Interviewer: How does a nanobody grip a site where nonpolar helical side chains lie among charged ones, next to a loop crowded with both acids and bases? That is the problem posed by our target, a gene transfer agent family protein from Alphaproteobacteria.

The target sequence is: MSKGNELCNPARGEVAITLQGRRHVLCPSFAALAAAEAEGKPILALVEEAAEGRTRLSDIAHLFHFCLVADGKERRLTPAELGEAILKSGLAEALAAYRRLLEAALCGDRKEADGG

The starting nanobody is: QVQLQESGGGLVQPGGSLRLSCAASGFTVSKYATGWFRQAPGKEREFVAASVWILGRTNYADSVKGRFTISTDNAKNTVYLQMNSLNSGDTAVYYCAASRSLFARPNDPGGYDYWGQGTQVTVSS

This is the structural model for those sequences.
């Protein structure tokens, strides 16, 4: 691993969001997605609902809960805590990050920066 | 770098058929969105057909439904537009367009990041 590691790596499907002034990284790892499915909807159902414009705040908070990359010093935010943080920080930006996360999960890693 | 190259245009009689091809490089057709737009002289660019392939969601303009079919050959990384029952209203330059966004509106040209140079289709009696 080279020096100067990035906090977010879009080539690996990682998505950054800012919640209440703090930057967070979301990673759609198999473990995260499998855990999210075990306690909620299948990922493909979330994709279908997003394509139809029917995404719910609770779905965003749920997926974020499992996909957040822990920094080791903070406890993991619950879906309820994430829902509140999303509302205070702006639902529109969270929805955009959620859509990018679903795209990464469906399409795999990108070999180049976005757009080629 | 993404490149889209259209081919298959030409002169055809009314009622005839043509198949347009769009060969893609730097872009995996089967994962993402591709579509066809057309522009006749003196008119604005018009949506024809598009699909978000990984989702299986396909859309057609009303004026071409039942006559045109969008499809892919994933082994060749190529998108096709089969055009049947052509009429003079179909005369235009046809453009292939592509996007990595899965959730943008299919009929909005602003949702597509990559465009080919176009191929001319002329329907004349």
């Amino acid at each position: 691993m080279s020096k100067g590691n990035e906090l977010c790596n879009p080539a690996r499907g990682e998505v950054a969001i800012t919640l209440q002034g703090r930057r967070h990284v979301l990673c759609p790892s198999f473990a995260a997605l499998a855990a999210a499915e075990a306690e909620g909807k299948p990922i493909l159902a979330l994709v279908e609902e997003a394509a139809e414009g029917r995404t719910r705040l609770s779905d965003i908070a749920h997926l974020f809960h499992f996909c957040l990359v822990a920094d080791g010093k903070e406890r993991r935010l619950t879906p309820a805590e994430l829902g509140e943080a999303i509302l205070k920080s702006g639902l529109a930006e969270a929805l955009a990050a959620y859509r990018r996360l679903l795209e990464a999960a469906l399409c795999g890693d990108r070999k180049e920066a976005d757009g080629g | 770098q993404v490149q889209l190259q259209e081919s298959g245009g030409g002169l055809v009689q009314p009622g005839g058929s043509l198949r347009l091809s769009c060969a893609a490089s730097g872009f995996t057709v089967s994962k993402y969105a591709t579509g066809w737009f057309r522009q006749a002289p003196g008119k604005e660019r018009e949506f024809v057909a598009a699909s978000v392939w990984i989702l299986g969601r396909t859309n057609y303009a009303d004026s071409v439904k039942g006559r045109f079919t969008i499809s892919t050959d994933n082994a060749k990384n190529t998108v096709y537009l089969q055009m049947n029952s052509l009429n003079s209203g179909d005369t235009a330059v046809y453009y292939c367009a592509a996007s990595r966004s899965l959730f943008a509106r299919p009929n909005d040209p602003g949702g597509y990041d990559y465009w080919g140079q176009g191929t001319q289709v002329t329907v004349s009696s």

Designer: It has to cover nonpolar surface without leaving charges buried and unpaired. All structures and binding outcomes here are computed, with no measurements behind them. Residues are numbered sequentially along each chain, not by an antibody scheme.

Interviewer: What does I to F at position 54, in the binder's CDR2, do?

Designer: The mutant is predicted to bind more weakly. I54 rests against the target's L106 and C107, whereas with F54 no reliable binding arrangement emerges. An aromatic ring may suit that helical surface less well than a branched aliphatic chain. I54 stays.

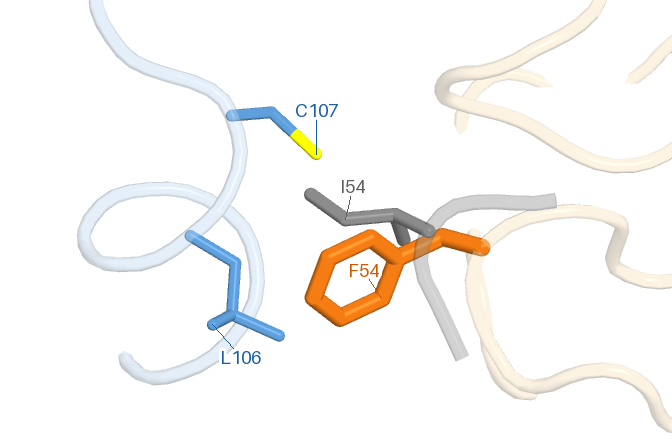
I to F at position 54 beside target L106 and C107, with the old side chain gray, the new one orange and target residues blue. The close-ups each come from a single predicted structure, whose polar contacts are dashed; the description keeps to bonds found in a majority of the models.

Interviewer: What about I to V at position 54, together with S to T at 101, F to Y at 103 and Y to L at 114 in CDR3?

Designer: This is also predicted to bind more weakly, and is dropped. Beforehand, the binder's F103 lies against target V47, A50, A51, R99, L102 and E103. Its S101 grazes target E103, and its Y114 has no lasting contact. The mutant's placement is uncertain, and no single change can be blamed.

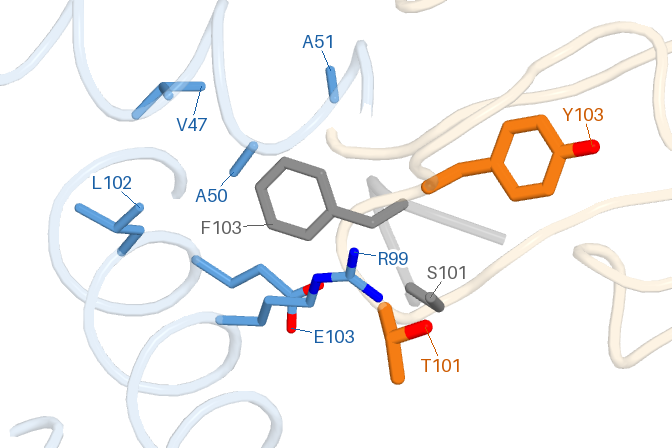
F to Y at position 103 and S to T at 101, with target V47, A50, A51, R99, L102 and E103.

Interviewer: And F to Y at position 103 alone?

Designer: Even alone, it gives a mutant predicted to bind more weakly. Tyrosine adds only a hydroxyl, yet the complex is no longer well defined. Plausibly, that group loses water without gaining a hydrogen bond partner in this largely nonpolar patch. F103 stays.

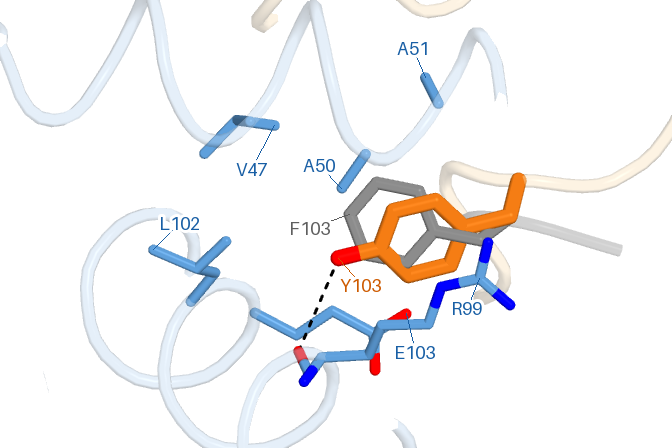
F to Y at position 103 among target V47, A50, A51, R99, L102 and E103.

Interviewer: How does R to K at position 57, in CDR2, fare?

Designer: Predicted binding is about the same. R57 leans on the target's A51, while K57 only brushes A51 and E52. Either long, positive side chain seems acceptable, and the starting sequence remains the best design so far.

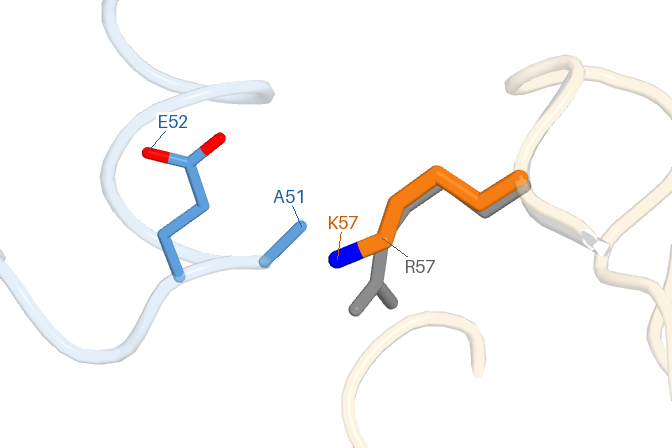
R to K at position 57 near target A51 and E52.

Interviewer: In CDR1, what comes of Y to W at position 32?

Designer: This mutant is predicted to bind more tightly. Y32 sits against the target's C107, whereas W32 just reaches its R110. Nearby, the binder's K31 now lies against R110, and both K31 and the binder's R100 hydrogen bond to it through their backbones. Binder L102 loses contact with target L106 and C107, but the new hold on the loop apparently outweighs that. W32 is carried forward.

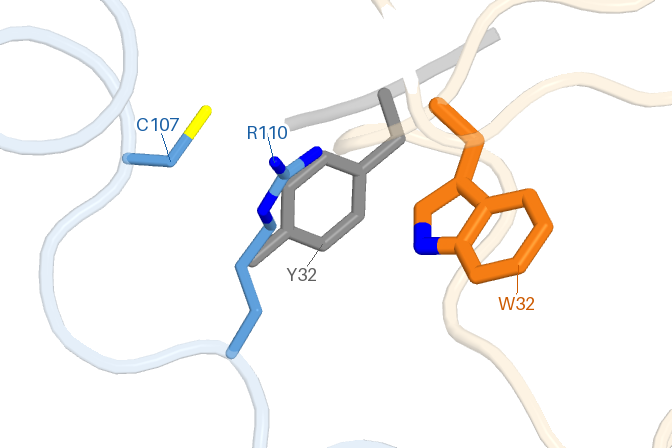
Y to W at position 32 with target C107 and R110.

Interviewer: On that background, what of S to R at position 101 with F to I at 103?

Designer: The pair is predicted to bind far more weakly and is discarded. The ring that spans the target's helical patch is gone, and a bulky cation replaces a serine that skimmed target E103. Either could hurt, and there is no dependable structure to separate them.

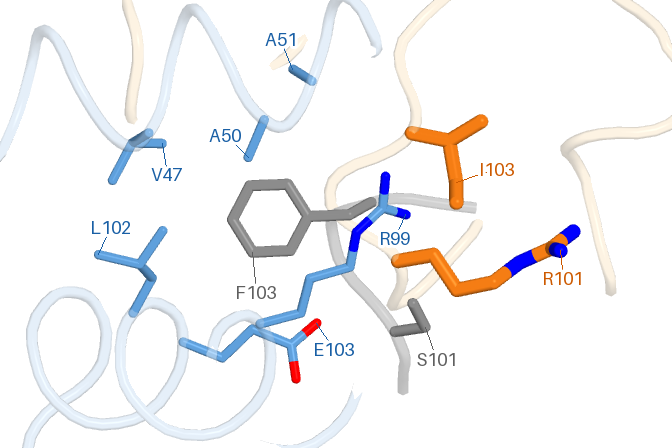
F to I at position 103 and S to R at 101, with target V47, A50, A51, R99, L102 and E103.

Interviewer: What happens with K to T at position 31?

Designer: Binding is expected to be essentially unchanged. T31 lacks the lysine's hydrogen bond to the backbone of target C107, but still touches C107 and R110 and keeps its own backbone bond to R110. That suggests the lysine's amino group is dispensable. With nothing gained, K31 remains.

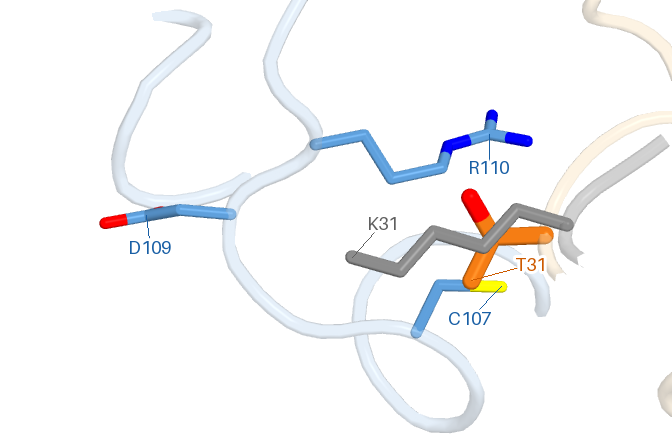
K to T at position 31 beside target C107, D109 and R110.

Interviewer: And G to E at position 111, in CDR3?

Designer: It is predicted to bind about as tightly as before. Neither residue holds a contact with the target, so the added charge probably meets solvent. The change is not adopted.

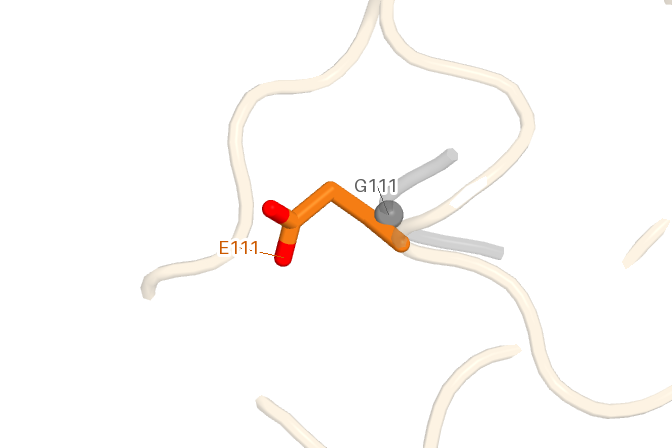
G to E at position 111, with no target residue close enough to draw.

Interviewer: Suppose K to Y at position 31 comes with R to Q at 57?

Designer: Then the nanobody is predicted to bind much more weakly, with no trustworthy placement. In the best design so far, K31 engages target C107 and R110, while R57 touches target A51 and forms a salt bridge with E52. Glutamine cannot supply that charge, and tyrosine may crowd the loop, but their shares are unknown. Neither is kept.

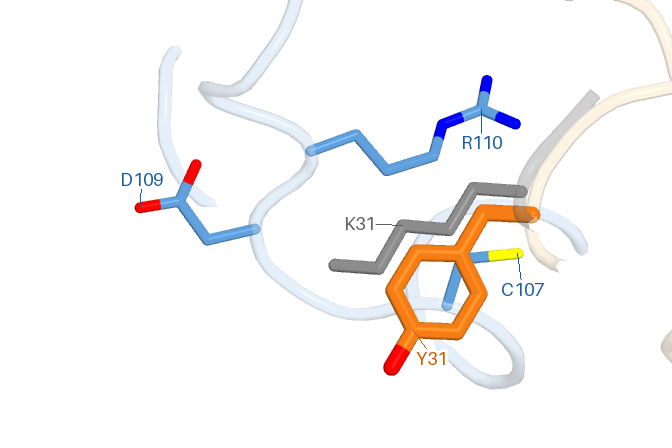
K to Y at position 31 near target C107, D109 and R110.

Interviewer: What about K to G at position 31, W to Y at 32, R to S at 57 and N to D at 107?

Designer: That mutant is predicted to bind far more weakly and is set aside. It strips the side chain from binder position 31, undoes the favorable change at 32 and removes the partner of target E52. The binder's N107, in CDR3, has no stable contact to lose. The losses may add up, though the new contacts cannot be read.

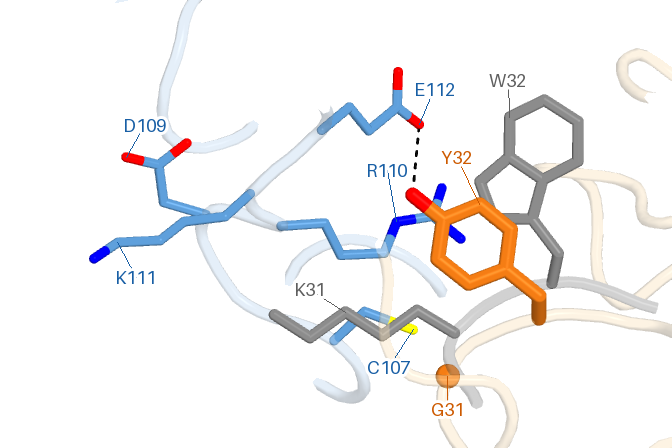
K to G at position 31 and W to Y at 32, with target C107, D109, R110, K111 and E112.

Interviewer: How about W to F at position 32 with R to P at 105, in CDR3?

Designer: Together they give a mutant predicted to bind more tightly, so both carry forward. Where W32 only grazes target R110, F32 settles against R110 and E112. The binder's Y114 gains a hydrogen bond to E112, although its R100 loses some packing against R110. The smaller ring may fit the loop better. Position 105 makes no sustained contact either way, but proline could stiffen CDR3, so the credit cannot be divided.

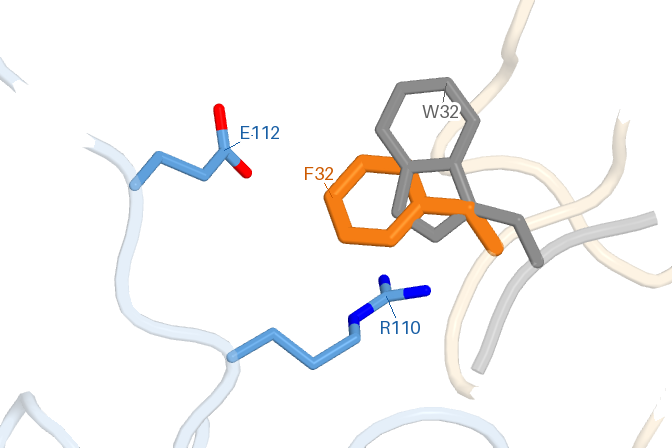
W to F at position 32 with target R110 and E112.

Interviewer: What follows from L to F at position 55, R to V at 57, L to W at 102 and F to W at 103?

Designer: The result is predicted to bind far more weakly, and none is retained. Beforehand, binder L55 lightly touches target V47, A51 and L106, and binder L102 holds target E103 by packing and a backbone hydrogen bond. Enlarging these and F103 may overfill the space along the helices, while valine cannot pair with target E52. Without a credible structure, that remains inference.

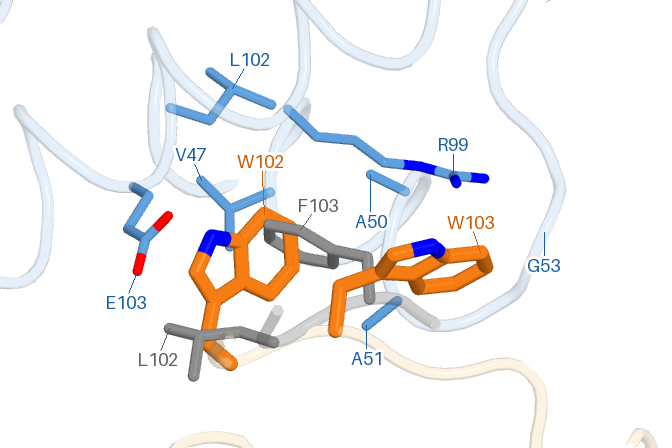
F to W at position 103 and L to W at 102, with target V47, A50, A51, G53, R99, L102 and E103.

Interviewer: And I to M at position 54, L to A at 55, R to K at 57 and S to V at 101?

Designer: This too is predicted to bind much more weakly, has no clear binding mode and is left behind. I54 and, more lightly, L55 cover the target's L106, so reshaping both may loosen CDR2. Lysine at 57 is neutral in the starting design, which points tentatively to the other changes, including the valine near target E103.

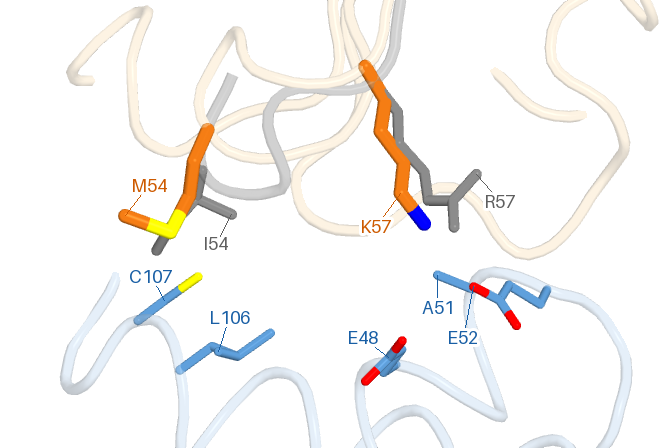
R to K at position 57 and I to M at 54, laid onto the earlier design's pose, with target E48, A51, E52, L106 and C107.

Interviewer: What do V to I at position 29, W to Y at 53, P to Q at 109 and G to E at 111 do?

Designer: The mutant is predicted to bind more tightly and becomes the best design so far. These positions are spread over all three CDRs, and none touches the target consistently before or after, so the contacts don't explain the gain. An effect on loop shape is possible.

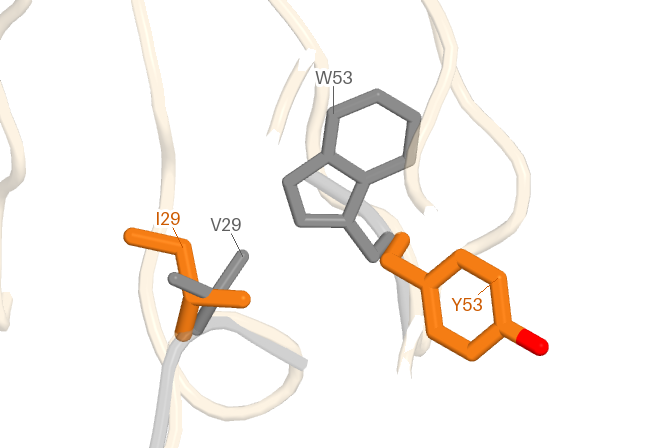
V to I at position 29 and W to Y at 53, with no target residue near enough to draw.

Interviewer: From there, what of K to R at position 31, F to S at 32, F to L at 103 and Y to L at 114?

Designer: It is predicted to bind far more weakly and is not pursued. The binder gives up F32 against target R110 and E112, F103 on the helices, and Y114, which lies against E112 and hydrogen bonds to it. Both parts of the interface probably suffer, though the mutant cannot be placed with confidence.

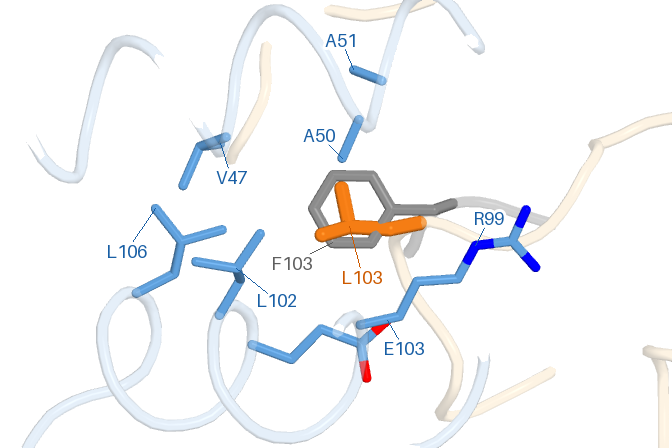
F to L at position 103 with target V47, A50, A51, R99, L102, E103 and L106.

Interviewer: And F to N at position 27, in CDR1, with I to F at 54?

Designer: This pair is predicted to bind far more weakly, so neither stays. F27 skims target K111 and E112, whereas N27 hydrogen bonds to the backbone of target R110. F54 still touches target L106 and C107. However, E112 loses its packing with the binder's F32, its salt bridge with R100 and its hydrogen bond with Y114. The new bond seems poor compensation, and F54 is already unfavorable alone in the starting design.

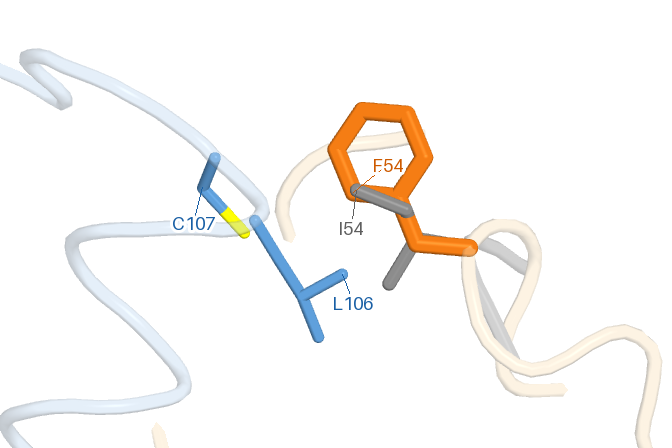
I to F at position 54 against target L106 and C107.

Interviewer: Which design is best overall?

Designer: The one carrying I29, F32, Y53, P105, Q109 and E111, which is predicted to bind far more tightly than the start.

Its sequence is: QVQLQESGGGLVQPGGSLRLSCAASGFTISKFATGWFRQAPGKEREFVAASVYILGRTNYADSVKGRFTISTDNAKNTVYLQMNSLNSGDTAVYYCAASRSLFAPPNDQGEYDYWGQGTQVTVSS

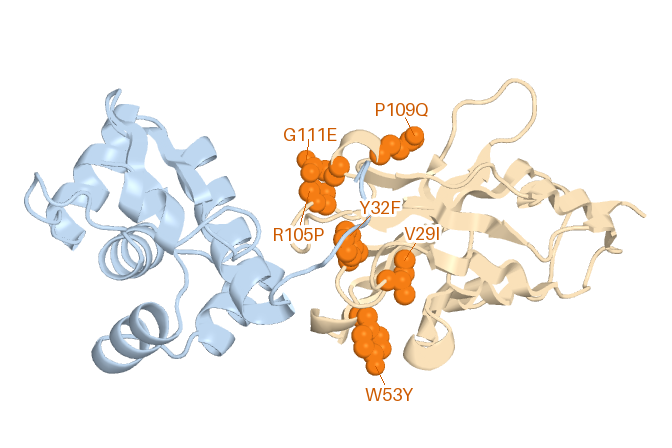
The whole final complex, with the target pale blue, the binder pale orange and side chains that differ from the start as orange spheres.

Interviewer: So what does this target want from a binder?

Designer: The predictions favor holding the helices and the charged loop together. On the helices, they favor nonpolar side chains of the existing shapes: binder F103 across the patch around target V47, A50 and L102, and binder I54 on target L106 and C107. The binder's L102 adds a backbone bond to target E103, and position 57 accepts arginine or, at least initially, lysine.

Along the loop, they favor phenylalanine at binder position 32, backbone bonds from positions 31 and 100 to target R110, and the charge of R100 and hydroxyl of Y114 against target E112. Binder G26 also pairs with target A113, backbone to backbone. Position 31 tolerates threonine as well as lysine.

They argue against tyrosine at binder position 103 and phenylalanine at 54. With less certainty about individual causes, they also disfavor combinations that replace F103, remove the positive charge at 57 or release the target's E112.